The target is EF-hand calcium-binding domain-containing protein 11-like, from Eutheria.

Target sequence: MFFSQAGARPRMWEASPSEHKKWVEVFKACDEENKGCLSRENFKVAVVMLFGYKPSKIEADAVMSSVDPNTSGILLKEFLDIVRKKKEAQLYRNEIRHIFTAFDRHYRGYLTLEDFKKAFKQVAPKLSERIILEVFRCVN

Starting binder sequence: MSELEEVFEEMKRVAARISEAFGIDDSKERRRIEELYQRVRNDFSEEEKKDVIEALRIVIRAQEEALEELQ

Folding the sequences together gives this model.
Amino acid sequence: MFFSQAGARPRMWEASPSEHKKWVEVFKACDEENKGCLSRENFKVAVVMLFGYKPSKIEADAVMSSVDPNTSGILLKEFLDIVRKKKEAQLYRNEIRHIFTAFDRHYRGYLTLEDFKKAFKQVAPKLSERIILEVFRCVN
Amino acid sequence: MSELEEVFEEMKRVAARISEAFGIDDSKERRRIEELYQRVRNDFSEEEKKDVIEALRIVIRAQEEALEELQ
């Protein structure tokens, strides 16, 4: 339940024009029959091309259930929305990895206040040093 | 239970899980968590309370990921 509270985390990230163009090109490349939509299998290929992993059955099922069942597949607009959300989630997970690295060093006895501050500056730069110090004292 | 109280209780639960996983005593950490909770509840502005909640949720997630690495 990360940042489900109002104002906790910006959700507005926008793809650059070049990223958007690439996403459209991937859609077209995976639309094997030029139908204007992607099948479930076409979509799996598109995810590999854009994110470098093969979606699980559960993930693919969730995507297929999230689009209009009256169409024969995933339309371009739906595809672009799905990719945007995945990219946003990926960027958020990368931010959490920075903090995880800092805490991994902590449990091995190597976390310093400076490491803790650096981690928070990357993930939540608006937090004051006072807040960061209070939290450090709780976990150190 | 308020959001502030919920996040501080979650901190204590994660502290207990870390105590079990690493074989360390968490009594001092639990006391520090409770002491901070009382100060934040009584003395911090609503904006500062929101900032504490955000910071603690980030810490909780990082600690949970560290615990998952032990699995």
């Amino acid at each position: 339940m990360f940042f489900s509270q109002a104002g906790a985390r910006p959700r507005m990230w926008e793809a650059s024009p070049s990223e958007h163009k690439k996403w459209v090109e991937v859609f077209k490349a995976c639309d094997e029959e030029n139908k204007g939509c992607l099948s479930r299998e076409n979509f799996k290929v598109a995810v590999v091309m854009l994110f470098g992993y093969k979606p699980s059955k559960i993930e693919a099922d969730a995507v297929m259930s999230s689009v209009d069942p009256n169409t024969s597949g995933i339309l371009l607009k739906e595809f672009l929305d799905i990719v945007r959300k995945k990219k946003e989630a990926q960027l958020y997970r990368n931010e959490i990895r920075h903090i995880f690295t800092a805490f991994d060093r902590h449990y091995r006895g190597y976390l310093t206040l400076e490491d803790f501050k650096k981690a928070f500056k990357q993930v939540a730069p608006k937090l004051s040093e006072r807040i960061i110090l209070e939290v450090f004292r709780c976990v150190n | 239970m308020s959001e502030l109280e919920e996040v501080f209780e979650e901190m204590k639960r994660v502290a207990a899980r870390i105590s079990e996983a690493f074989g360390i005593d968490d009594s001092k950490e639990r006391r520090r968590i409770e002491e901070l909770y009382q100060r934040v509840r009584n003395d911090f502005s609503e904006e500062e309370k929101k900032d504490v909640i955000e910071a603690l949720r980030i810490v909780i997630r990082a600690q949970e990921e560290a615990l998952e690495e032990l699995q």

All structures and changes in binding described here are computed predictions, not measurements.

The first step makes the binder substitutions Glu48Arg, Ala55Leu and Arg61Lys, and predicted affinity decreases sharply. No reliable bound pose emerges, so any explanation is an inference. Glu48 forms a salt bridge with target Arg130, which arginine would repel, and leucine may be too large where Ala55 meets target Phe120. The starting sequence remains the working design.

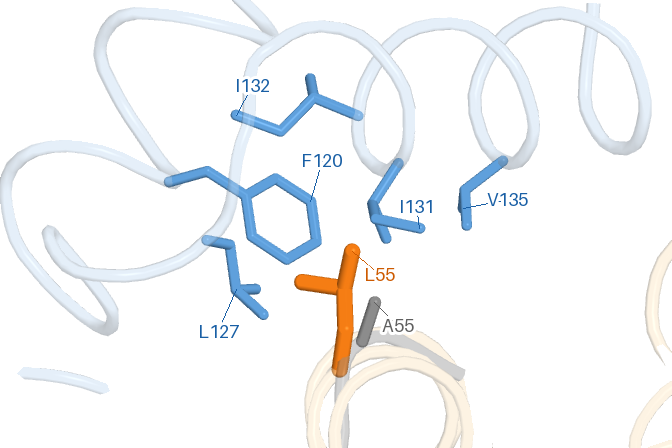
Ala55Leu overlaid on the earlier pose near target Phe120, Ile131 and Val135, with the old side chain gray, the new one orange and target residues blue. These views use one predicted model apiece and draw its polar contacts as dashes; only those that persist from model to model count as bonds in the text.

Next come Asp51Gly, Glu54Arg and Glu65Pro, which greatly decrease predicted affinity and are discarded. Asp51 lies against target Leu127 and Ile131, and Glu65 against target Phe100, but the variant's contacts are uncertain. Glycine and proline may destabilize the binder's third helix, which carries all three positions.

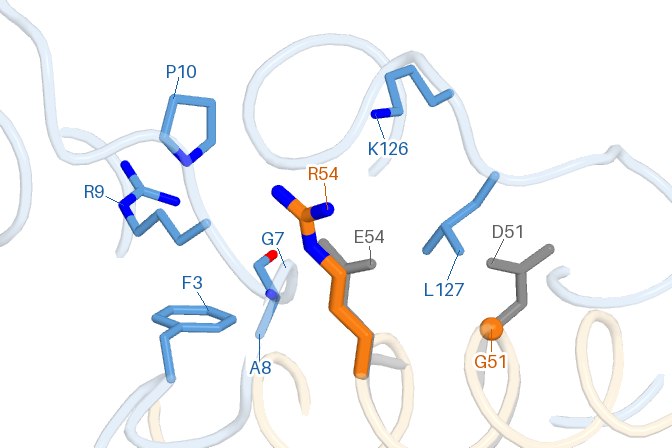
Glu54Arg and Asp51Gly on the earlier pose, near target Lys126 and Leu127.

With Glu3Ala, Val59Ala and Ala62Val, predicted affinity decreases steeply, and the working design stands. The variant cannot be placed with confidence. Glu3 has no lasting target contact, so likelier causes are shrinking Val59, which rests on target Phe103 and Phe120, or adding a branched side chain beside target Ile99 and Phe103.

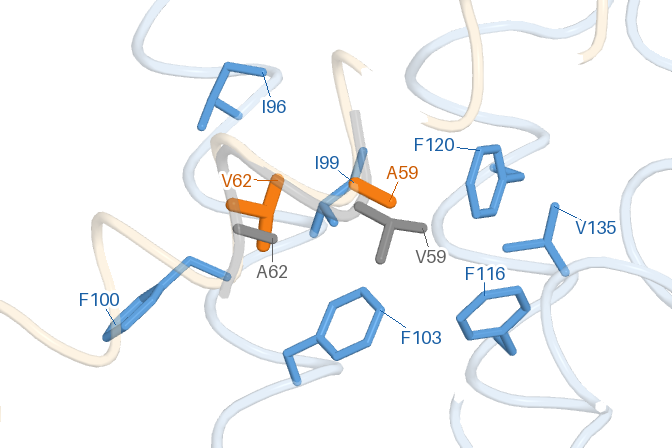
Val59Ala and Ala62Val on the earlier pose, near target Ile99, Phe103 and Phe120.

Combining Glu29Arg, Arg61Ala and Ala62Tyr increases predicted affinity. The binder shifts, and Tyr62 reaches target Phe100, Asp104 and Gly109 through Leu111, hydrogen bonding to Asp104 and the Tyr110 backbone. Its ring and hydroxyl offer packing and polar contacts that alanine cannot. Ala61 settles against target Arg93 and Ile96, and Arg29, on the second helix, against target Val139. Their individual contributions are unresolved, and all three enter the working design.

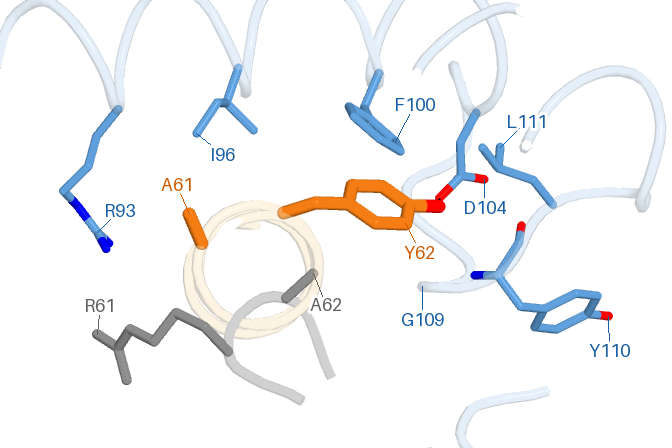
Ala62Tyr and Arg61Ala with target Arg93, Ile96, Phe100, Asp104 and Tyr110.

Arg29Ile and Ala61Asp bring a large decrease in predicted affinity and are dropped. There is no dependable pose to inspect. Aspartate may be costly beside the target's hydrophobic Ile96, though replacing Arg29 against target Val139 could also matter.

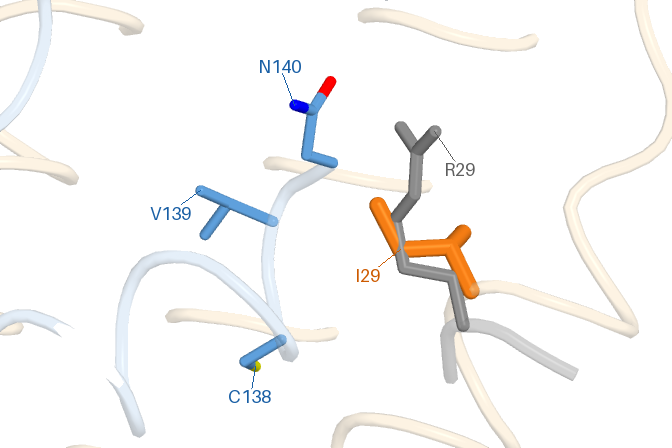
Arg29Ile beside target Cys138, Val139 and Asn140.

The next step tries Leu56Arg, Tyr62Arg and Gln63Phe, and predicted affinity decreases greatly. The complex is no longer well defined. Plausibly, Arg56 buries a charge against target Val135, Arg62 gives up the tyrosine's ring packing, and Phe63 cannot keep glutamine's hydrogen bond to the target's Gly109 backbone. None is kept.

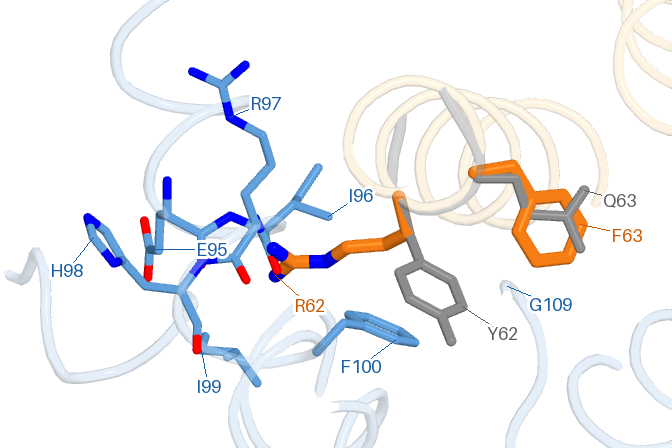
Tyr62Arg and Gln63Phe on the earlier pose, near target Arg97, Phe100 and Gly109.

Phe22Leu with Asp51Glu leaves predicted affinity essentially unchanged. The longer Glu51 still touches target Leu127 and Ile131 and adds hydrogen bonds to the side chain and backbone of target Ser128. On the first helix, however, Leu22 only grazes target Arg108, where phenylalanine packed. The effects may cancel or both be small, and the pair is not adopted.

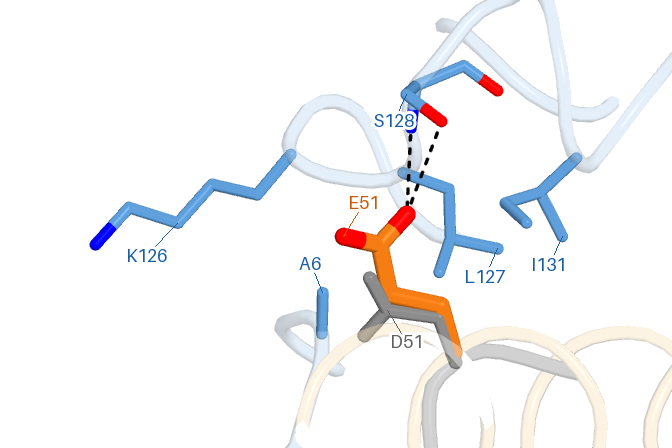
Asp51Glu with target Leu127, Ser128 and Ile131.

After Glu48Asp, Glu65Gly and Glu69Ala, predicted affinity increases. In the working design's pose, Glu48 only brushes target Ile131, whereas Asp48 packs there and forms a salt bridge with target Arg130. Gly65 gives up a salt bridge to target Arg97, and Ala69 keeps the contact with target Tyr107. A better-placed acid at 48 may outweigh the loss at 65, but it is not tested alone. All three carry forward.

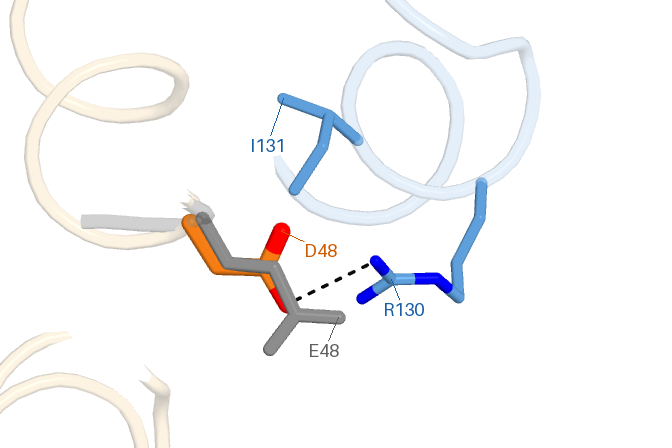
Glu48Asp with target Arg130 and Ile131.

Phe22Tyr and Leu36Glu decrease predicted affinity. Leu36, on the second helix, rests against target Glu134 and Cys138. Glutamate there contacts target Arg137 and Cys138 but brings its negative charge close to Glu134, a likely penalty. Tyr22 also loses the packing on target Arg108. Both are set aside.

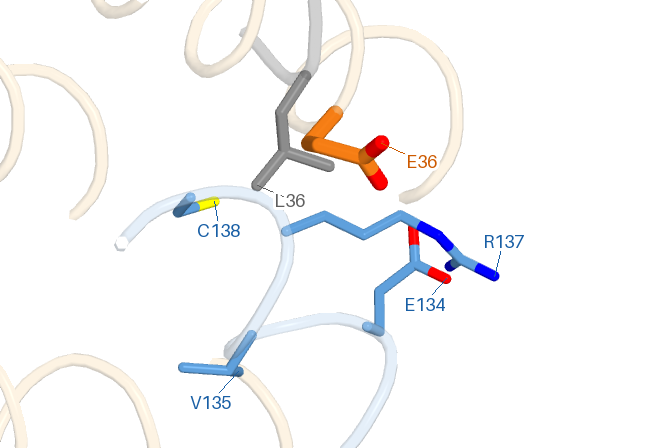
Leu36Glu among target Glu134, Arg137 and Cys138.

When Asp51Met, Val59Met and Tyr62Gln are introduced, predicted affinity decreases sharply. No trustworthy pose results. Methionine may overfill the space Val59 occupies among target Phe116, Phe120 and Val139, and glutamine lacks the ring that Tyr62 lays against target Phe100. The working design is retained.

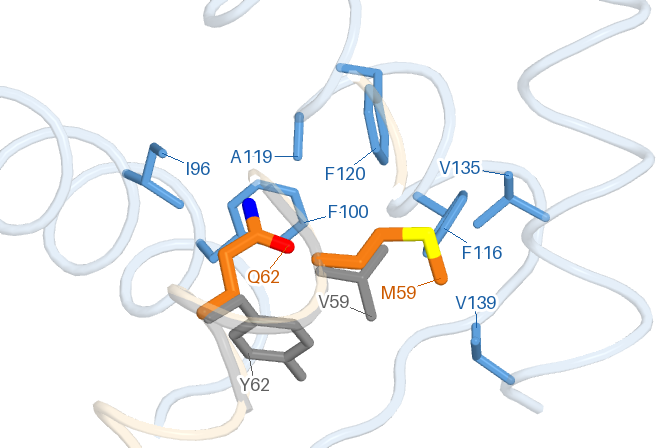
Tyr62Gln and Val59Met on the earlier pose, near target Phe100, Phe116, Phe120 and Val139.

With Ile33Leu, Leu36Ala and Tyr62His, predicted affinity holds about level. His62 preserves the contacts with target Phe100 and Gly109 and the hydrogen bond to target Asp104, suggesting that another polar ring can serve here. Leu33 and Ala36 both still touch target Cys138. Ala36 loses contact with target Glu134, which hints that the earlier glutamate's charge mattered more than the missing leucine. The working design stays as it is.

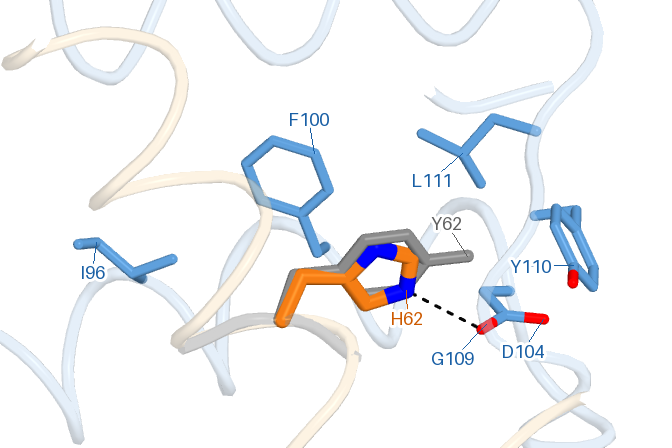
Tyr62His with target Phe100, Asp104 and Gly109.

Ile18Val, Ile33Leu and Leu56Phe make little difference to predicted affinity and are not taken up. Phe56 extends leucine's contact with target Val135 to Cys138 and Val139, but binder Phe44, Asp48 and Glu54 lose packing, and position 18 loses its faint contacts. The larger side chain appears to trade contact in one place for contact in another.

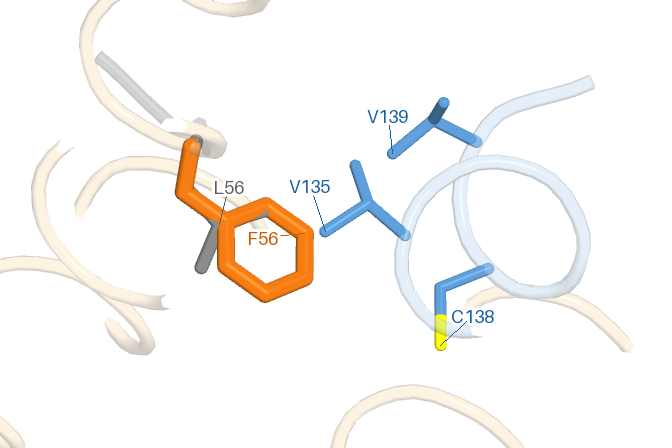
Leu56Phe against target Val135, Cys138 and Val139.

A step pairing Val52Phe with Gly65Ser decreases predicted affinity. Both residues gain contacts: Phe52 reaches beyond target Ile131 to Glu134 and Val135, and Ser65 hydrogen bonds to target Asn94 and the Arg93 backbone. Yet the binder moves, and its Phe22, Ile33 and Leu36 lose packing on target Arg108, Cys138 and Glu134, respectively. Those losses may outweigh the local gains, and the pair is rejected.

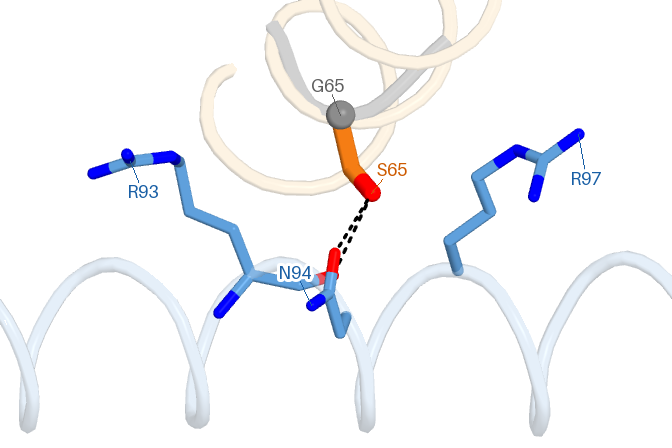
Gly65Ser near target Arg93, Asn94 and Arg97, with the old binder laid onto the new pose.

Leu36Ala, Ile58Arg and Tyr62Arg produce a steep decrease in predicted affinity and are discarded. The binder's placement becomes uncertain. Since Ala36 was tolerated earlier, suspicion falls on the arginines. Ile58 sits among the target's hydrophobic Ile96, Phe100, Phe120 and Val123, a poor setting for a charge, and position 62 again loses its ring.

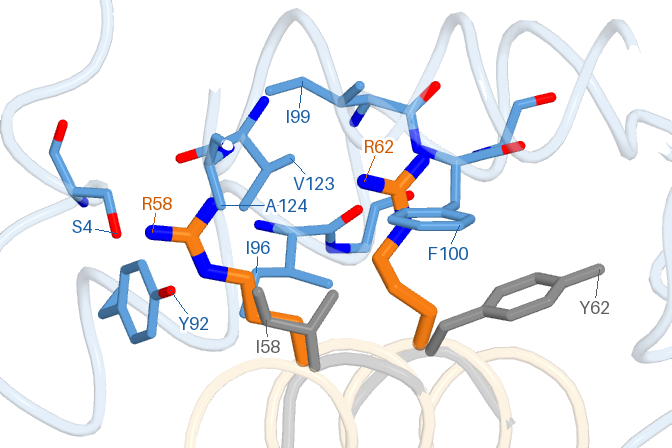
Tyr62Arg and Ile58Arg on the earlier pose, near target Ile96, Phe100 and Val123.

Following Phe22Glu, Phe44Arg and Glu54Leu, predicted affinity stays much the same. Glu22 forms a salt bridge with target Arg108, and Leu54 keeps the contact with target Leu127. Arg44, in a binder loop, pairs with target Glu134 but approaches the like charge of target Arg130, while binder Arg39 loses its own bridge to Glu134. The electrostatic gains and losses seem to balance, and none of the three is kept.

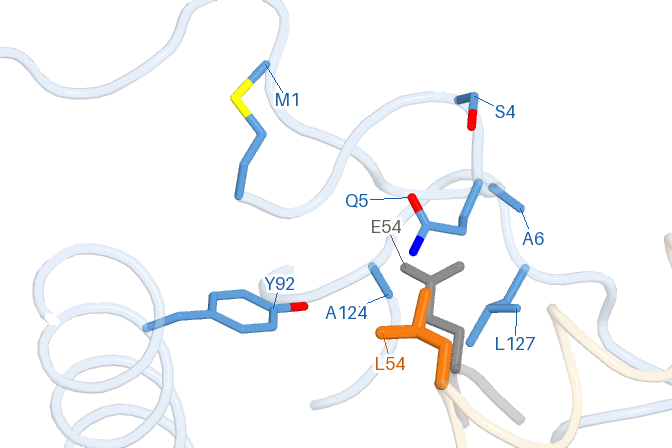
Glu54Leu near target Tyr92, Ala124 and Leu127.

Asp48Tyr, Asp51Thr and Gln63Tyr together decrease predicted affinity. Tyr48 exchanges the salt bridge with target Arg130 for a hydrogen bond to target Glu134, possibly a poor trade. Thr51 keeps aspartate's packing, and the backbone hydrogen bond from position 63 moves from target Gly109 to Val139. Binder Phe44 and Val52 also lose contacts. The working design is unaltered.

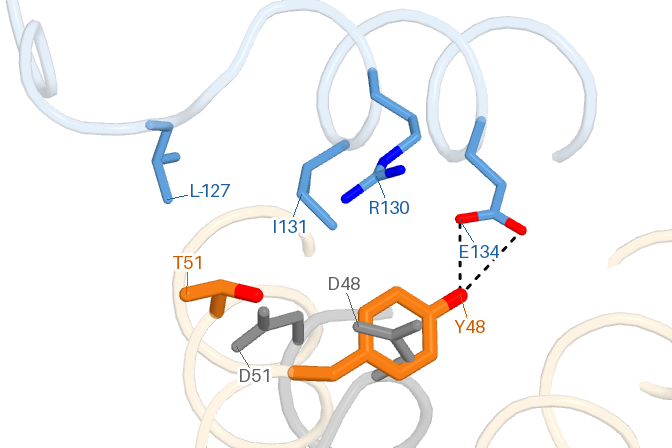
Asp48Tyr and Asp51Thr with target Leu127, Arg130, Ile131 and Glu134.

With Val52Asp and Ala55Pro, predicted affinity decreases greatly, and neither is retained. No convincing complex forms in the model. Aspartate would put a charge where Val52 meets target Ile131, and proline probably distorts the third helix where it faces target Phe120.

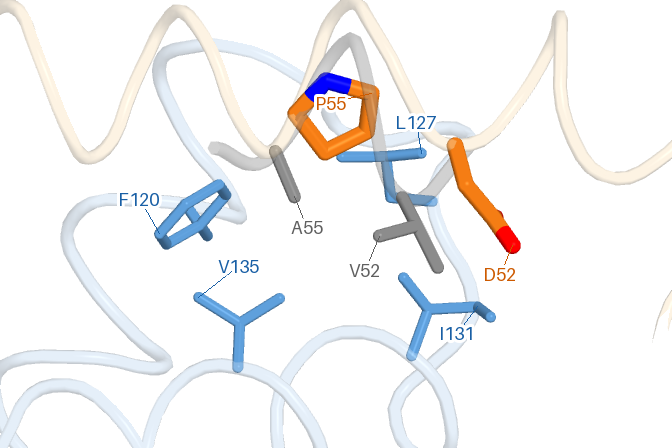
Ala55Pro and Val52Asp on the earlier pose, near target Phe120, Ile131 and Val135.

Asp51Glu and Ala66Gln increase predicted affinity, and both join the working design. Glu51 again adds hydrogen bonds to target Ser128, while Gln66 gives up alanine's contact with target Tyr107 and only skims target Arg97. The pose shifts, bringing binder Phe44, Ala61 and Tyr62 against target Ile131, Tyr92 and Arg97, respectively. Asp51Glu gave no net gain when paired with Phe22Leu, so the benefit may depend on the accompanying substitutions or the new pose.

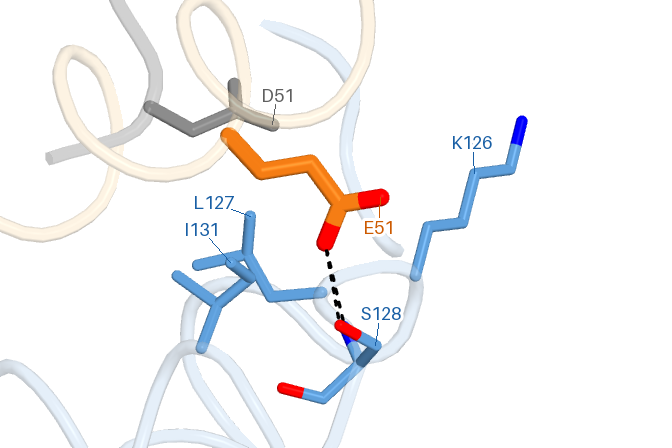
Asp51Glu with target Lys126, Leu127, Ser128 and Ile131.

This working design is the best overall, with a large increase in predicted affinity over the start and a confidently modelled interface. It carries Glu29Arg, Glu48Asp, Asp51Glu, Arg61Ala, Ala62Tyr, Glu65Gly, Ala66Gln and Glu69Ala.

Final binder sequence: MSELEEVFEEMKRVAARISEAFGIDDSKRRRRIEELYQRVRNDFSEEDKKEVIEALRIVIAYQEGQLEALQ

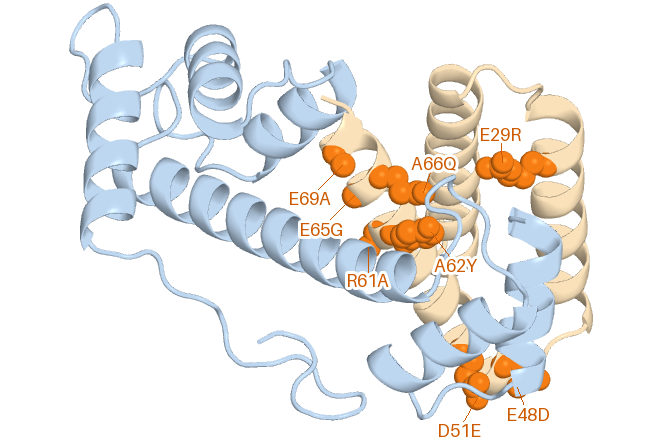
The final complex, with the target pale blue, the binder pale orange and side chains that differ from the start as orange spheres.

The predictions favor a binder whose third helix presents a closely fitted hydrophobic face. Binder Val52, Ala55, Leu56, Ile58 and Val59 cover target Phe100, Phe116, Phe120, Val123, Ile131, Val135 and Val139. Further along, a small residue at 61 fits against target Tyr92 and Ile96, and an aromatic ring at 62, tyrosine or histidine, meets target Phe100. That packing persists in the final pose, although the hydrogen bond to target Asp104 does not. On the second helix, nonpolar residues at 33 and 36 cover target Cys138.

Around this core, the predictions favor complementary polar groups: Asp48 for target Arg130, Glu51 for target Ser128, Arg39 for target Glu134 and Glu68 for target Arg93. They disfavor variants with charges on the hydrophobic face, acids at 36 or 61, proline in the third helix, or no acid at 48. Extra bulk is tolerated at 56 but accompanies lower predicted affinity at 52, 55 and 59. Because every step changes several residues, these preferences are inferences from combinations.